Side-chain replacements in a nanobody against an Hpt domain-containing protein

The target is an Hpt domain-containing protein from an Acidimicrobiia bacterium.

Target sequence: MEPVTTLVFNEESALAVVGGDREFLGTILGIFLEELPKAIETIDSAVANDDDDAVQKAAHKLKGEAGAIGAEAVAVAAKDLNDSARDRNIAAFSDQWAALRAEIERLIPVIQPYTG

Starting nanobody, numbered sequentially along the chain: QVQLVESGGGLVQAGGSLRLSCAASGNLNDMTVTGWYRQTPGSQRELVATITIRRGGGAGNTNYVDSVKGRFTISGDNAKNTVYLQMSSLKPEDTAVYYCNLADFPDGGFGPERYWGQGTQVTVSS

All structures and binding effects here are computed rather than measured.

1. Problem: Is the binder replacement Thr50 to Asn a predicted gain, loss, or wash? Solution: A large gain. In CDR2, Thr50 only rests against target Thr27, whereas Asn50 hydrogen-bonds to it, probably because its amide reaches farther. Binder Val33 also picks up Thr27, while binder Arg114 loses its packing against target Asp21. This design becomes the parent sequence.

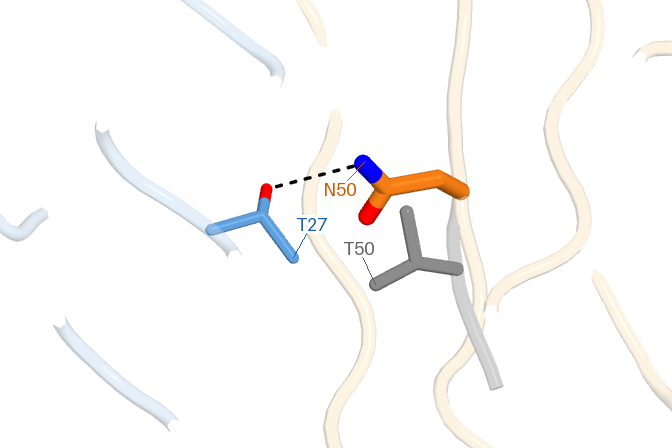
Thr50 to Asn beside target Thr27, with the old side chain gray, the new one orange and the target residue blue. Here and below, any dashes link polar atoms that lie close in one sampled model; the discussion ignores those that don't recur across predictions.

2. Problem: Does Leu28 to Ile sacrifice predicted binding strength? Solution: No, it is roughly preserved. Neither side chain at this CDR1 position keeps steady contact with the target, which may be why the exchange matters so little. The parent sequence keeps Leu28.

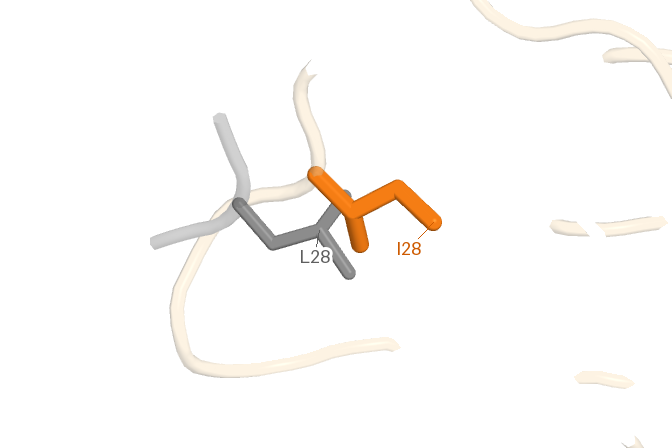
Leu28 to Ile, with no target residue near enough to draw.

3. Problem: Will Thr34 to Val with Phe110 to Leu let the modelled binder engage the target more strongly? Solution: Yes, more strongly. In CDR3, Phe110 only grazes target Gly64 and Ala68, but Leu110 settles against target Ile28, Phe32, Glu65 and Ile69. Leucine plausibly fits this largely hydrophobic patch better than a rigid ring does. CDR1 position 34 has no stable contact before or after, and binder Thr52 loses target Ile31. The contacts point to Leu110, but neither replacement is tested alone. Both enter the parent sequence.

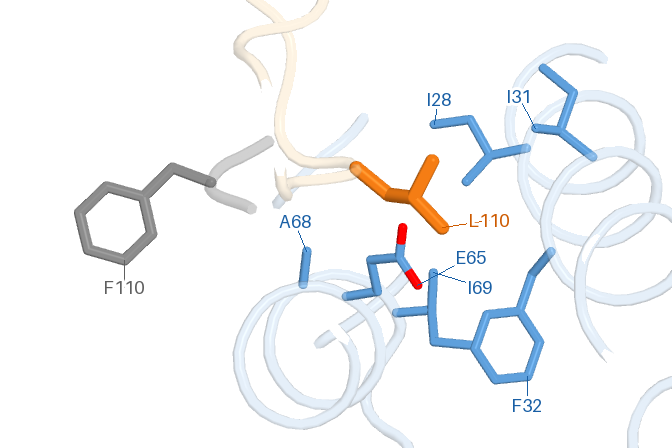
Phe110 to Leu, with the old binder laid onto the new pose, among target Ile28, Ile31, Phe32, Glu65, Ala68 and Ile69.

4. Problem: Up, down, or flat: how does Leu110 to Ile affect predicted binding? Solution: Sharply down. Ile110 still meets target Ile28, Glu65 and Ile69 but misses Phe32, while binder Thr52 regains target Ile31. Branching closer to the backbone may suit this site poorly, though the modest contact change hardly explains so large a drop. Leu110 stays.

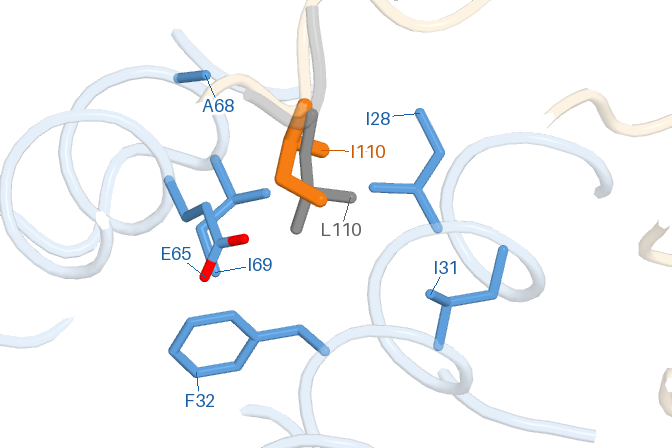
Leu110 to Ile among target Ile28, Ile31, Phe32, Glu65, Ala68 and Ile69.

5. Problem: A quick check on Ala59 to Asn with Ala103 to Met: computed gain, loss, or wash? Solution: A large loss. In the parent sequence, CDR2 Ala59 makes no lasting contact, and CDR3 Ala103 lies against target Phe24. The new design cannot be placed reliably, so its contacts are unknown. Methionine may crowd Phe24, but the two replacements cannot be judged separately. Neither is kept.

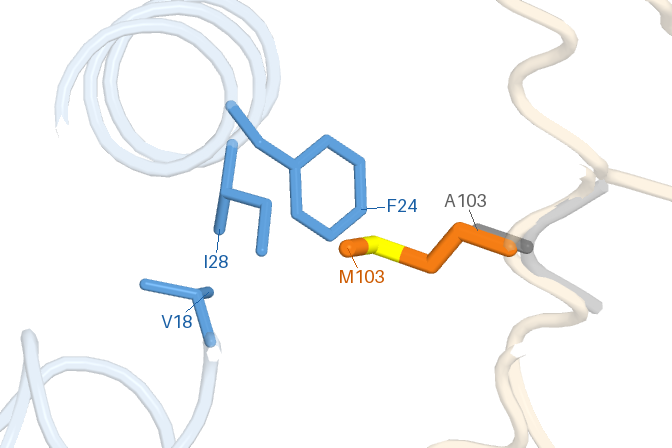
Ala103 to Met, overlaid on the parent pose, near target Val18, Phe24 and Ile28.

6. Problem: Does Arg54 to Ile sacrifice modelled binding strength? Solution: Yes, a great deal. Arg54 in CDR2 forms salt bridges with target Glu34 and Glu35, and the isoleucine design has no dependable bound structure. A short, uncharged side chain cannot pair with those acids, which likely accounts for the loss. Arg54 remains.

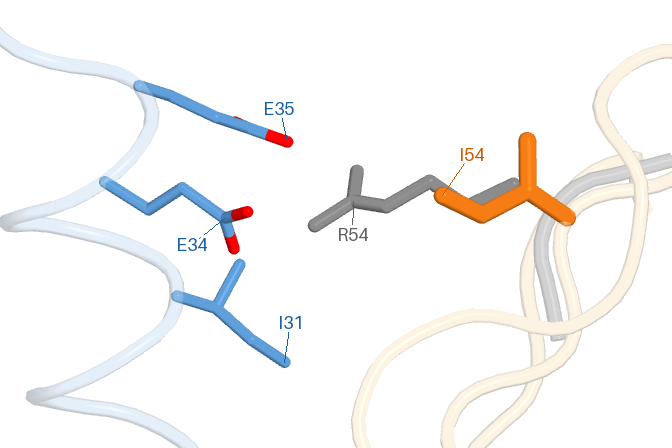
Arg54 to Ile, overlaid on the parent pose, near target Ile31, Glu34 and Glu35.

7. Problem: Is Ala103 to Pro expected to make the binder engage more strongly? Solution: No, far less strongly. Alanine sets its methyl group against target Phe24, while the proline design yields no trustworthy placement. Proline removes a backbone hydrogen-bond donor and restricts the chain, so it may distort CDR3. Ala103 is retained.

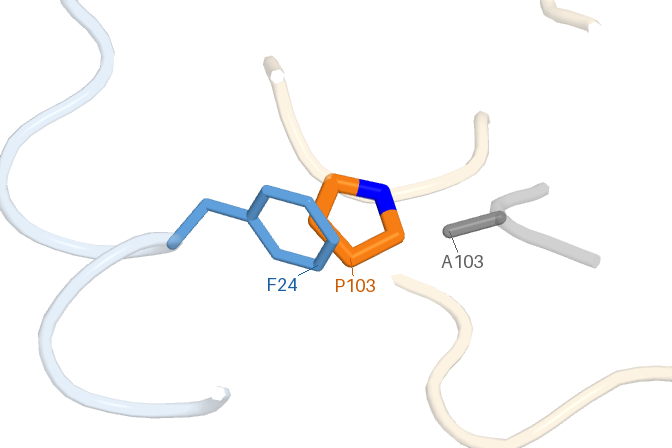
Ala103 to Pro, overlaid on the parent pose, beside target Phe24.

8. Problem: Does Gly108 to Tyr send computed binding up, down, or leave it flat? Solution: Down. Gly108 in CDR3 just brushes target Lys61 and Glu65. Tyr108 reaches target His60, but binder Leu110 loses target Ile28, Phe32 and Glu65. The ring seems to gain its contact by shifting the loop away from more valuable ones. Gly108 stays.

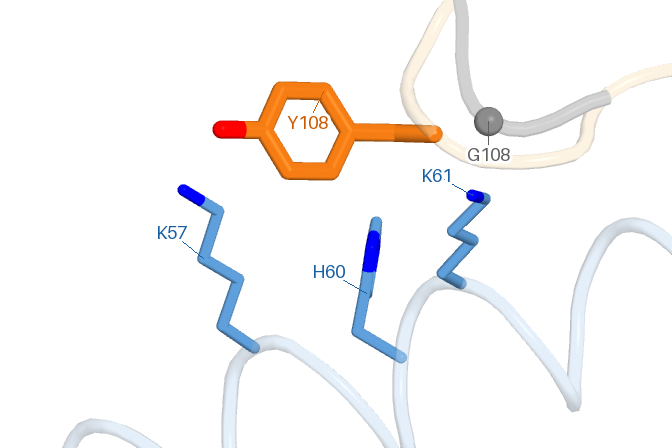
Gly108 to Tyr near target Lys57, His60 and Lys61.

9. Problem: Is Pro112 to Phe a gain, loss, or wash in predicted binding? Solution: A gain. Pro112 in CDR3 touches only target Phe24, whereas Phe112 spans target Val17, Val18, Phe24 and Ile28. Covering more of this nonpolar helical surface apparently outweighs binder Leu110 parting from target Ile69. Phe112 joins the parent sequence.

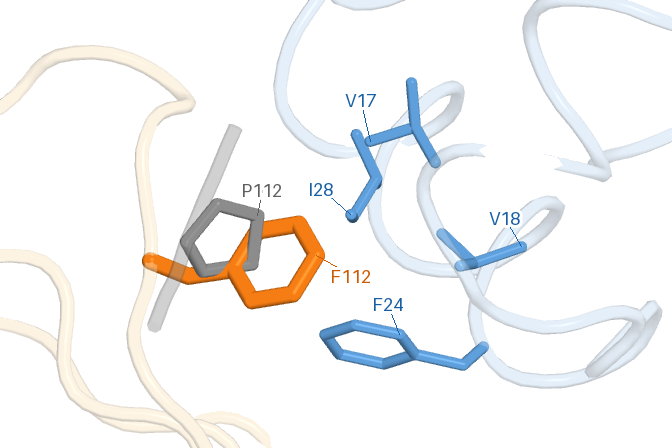
Pro112 to Phe among target Val17, Val18, Phe24 and Ile28.

10. Problem: Does Phe112 to Tyr sacrifice computed binding strength? Solution: Yes, strength is lost. Tyr112 keeps target Phe24 and Ile28 and hydrogen-bonds to the backbone of target Val17, but it no longer packs against Val17 or Val18. Binder Phe105 also loses target Phe24. The new bond probably cannot repay the lost packing and the cost of taking a hydroxyl out of water. Phe112 is kept.

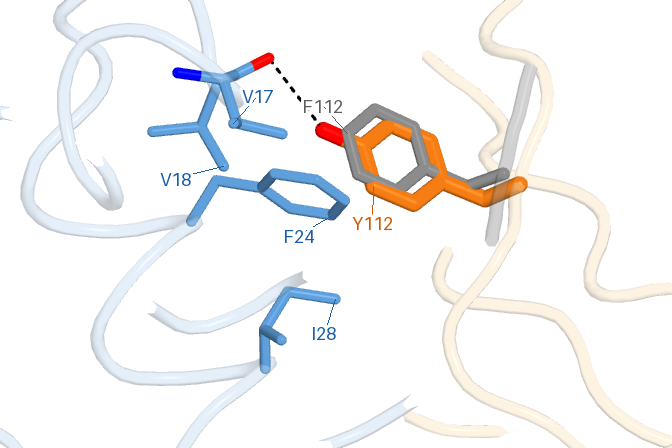
Phe112 to Tyr among target Val17, Val18, Phe24 and Ile28.

11. Problem: Will Leu110 to Asn let the modelled binder hold the target more strongly? Solution: No, less strongly. In the current parent sequence, Leu110 nestles against target Ile28, Ile31, Phe32 and Glu65, while Asn110 finds no steady partner. The two are similar in size, which suggests that this patch needs nonpolar character as well as fit. Leu110 remains.

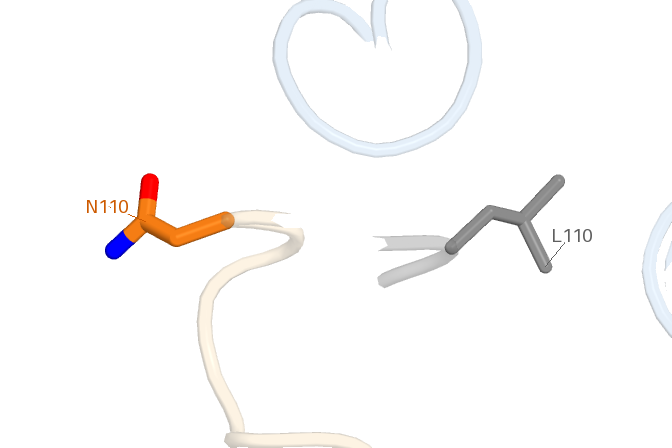
Leu110 to Asn, with the old binder laid onto the new pose and no target residue near enough to draw.

12. Problem: Up, down, or flat: what does Met31 to Trp do to predicted binding? Solution: Steeply down. Both side chains at this CDR1 position lean on target Ile31, but the binder's framework Asn61 loses its hydrogen bond to target Glu34. The bulky indole may nudge the binder where flexible methionine adapts, although the contacts explain the size of the loss only partly. Met31 stays.

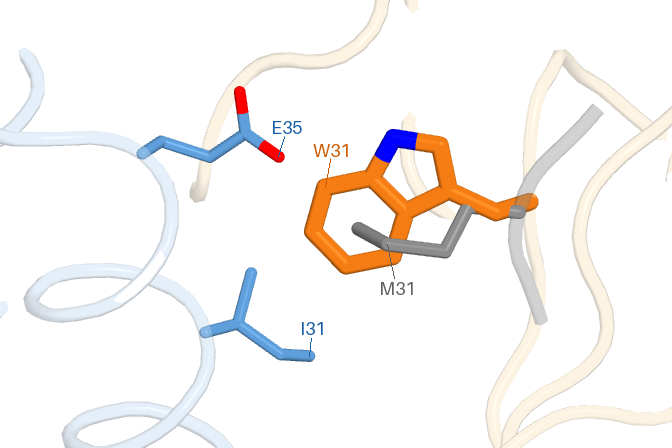
Met31 to Trp near target Ile31 and Glu35.

13. Problem: A quick check on Gly109 to Lys with Phe112 to Leu: modelled gain, loss, or wash? Solution: A large loss. In CDR3, Lys109 only skims target Glu65, as glycine does, despite the opposite charges. Leu112 keeps target Phe24 but gives up Val17, Val18 and Ile28. Binder Phe105 also loses target Phe24, and binder Leu110 loses target Ile28. Reduced hydrophobic coverage is a plausible cause, but removing a flexible glycine could contribute too. Both replacements are dropped.

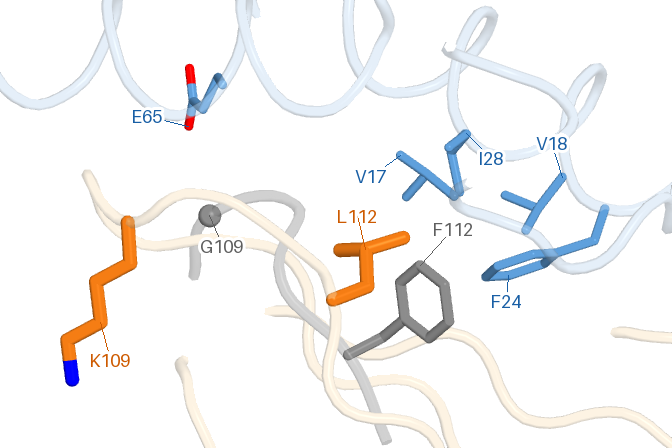
Phe112 to Leu and Gly109 to Lys with target Val17, Val18, Phe24, Ile28 and Glu65.

14. Problem: Does Phe105 to Tyr with Arg114 to Phe sacrifice expected binding strength? Solution: Yes, severely. In the parent's CDR3, Phe105 contacts target Phe24 and Ile28, while Arg114 forms a salt bridge with target Asp21 and lies against Phe24. The new design has no reliable bound arrangement. It adds a hydroxyl at a nonpolar surface and removes a paired charge, and either could be costly. Neither replacement carries forward.

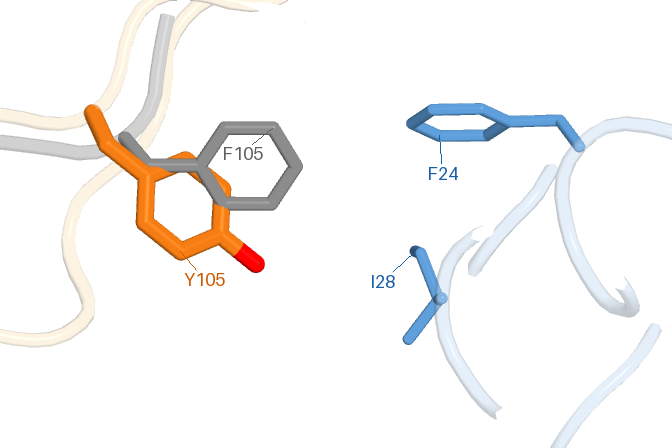
Phe105 to Tyr, overlaid on the parent pose, beside target Phe24 and Ile28.

15. Problem: Is Arg114 to Val predicted to let the binder engage more strongly? Solution: No, much less strongly. No convincing complex emerges. Valine lacks the charge to pair with target Asp21 and is probably too short to replace arginine against target Phe24. This suggests that losing Arg114 could also explain design 14, leaving the effect of Tyr105 unresolved. Arg114 stays.

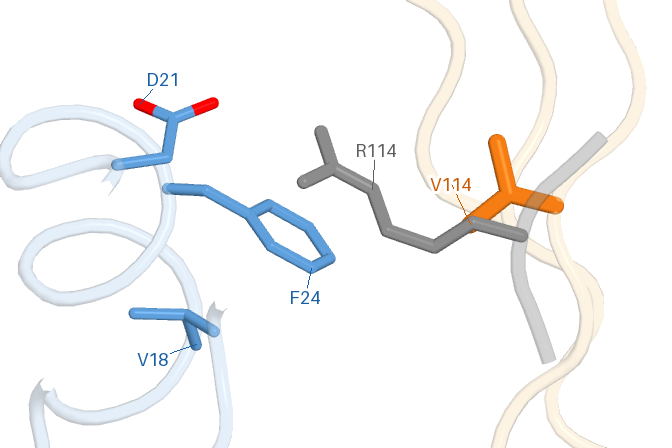
Arg114 to Val near target Val18, Asp21 and Phe24.

The best overall is design 9, which carries Thr34 to Val, Thr50 to Asn, Phe110 to Leu and Pro112 to Phe. Its interface is modelled with confidence, and it is predicted to bind far better than the starting nanobody.

Final sequence: QVQLVESGGGLVQAGGSLRLSCAASGNLNDMTVVGWYRQTPGSQRELVANITIRRGGGAGNTNYVDSVKGRFTISGDNAKNTVYLQMSSLKPEDTAVYYCNLADFPDGGLGFERYWGQGTQVTVSS

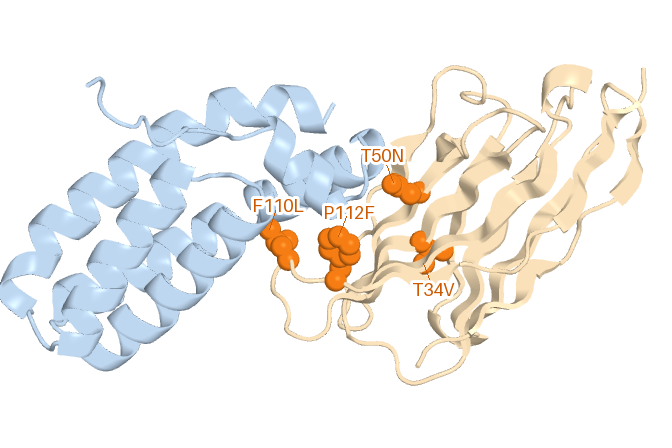
The final complex, with the target pale blue, the binder pale orange and the side chains that differ from the start as orange spheres.

The predictions favor a binder that covers the target's hydrophobic helical face with well-fitted nonpolar side chains. Binder Phe112 spans target Val17, Val18, Phe24 and Ile28, and binder Leu110 meets target Ile28, Ile31 and Phe32. The binder's Met31, Val33, Ala103 and Phe105 fill in around them.

They also favor polar partners bordering that face: binder Asn50 for target Thr27, Arg54 for target Glu34 and Glu35, and Arg114 for target Asp21. Framework Tyr37 and Asn61 add hydrogen bonds to target Asp21 and Glu34, respectively, though neither is varied here.

In the binder, the predictions argue against hydrophobic replacements for either arginine, bulky rings at 31 or 108, proline at 103, added polarity at 110 or 112, and isoleucine at 110. A new contact appears to help only when it leaves most of the existing packing in place.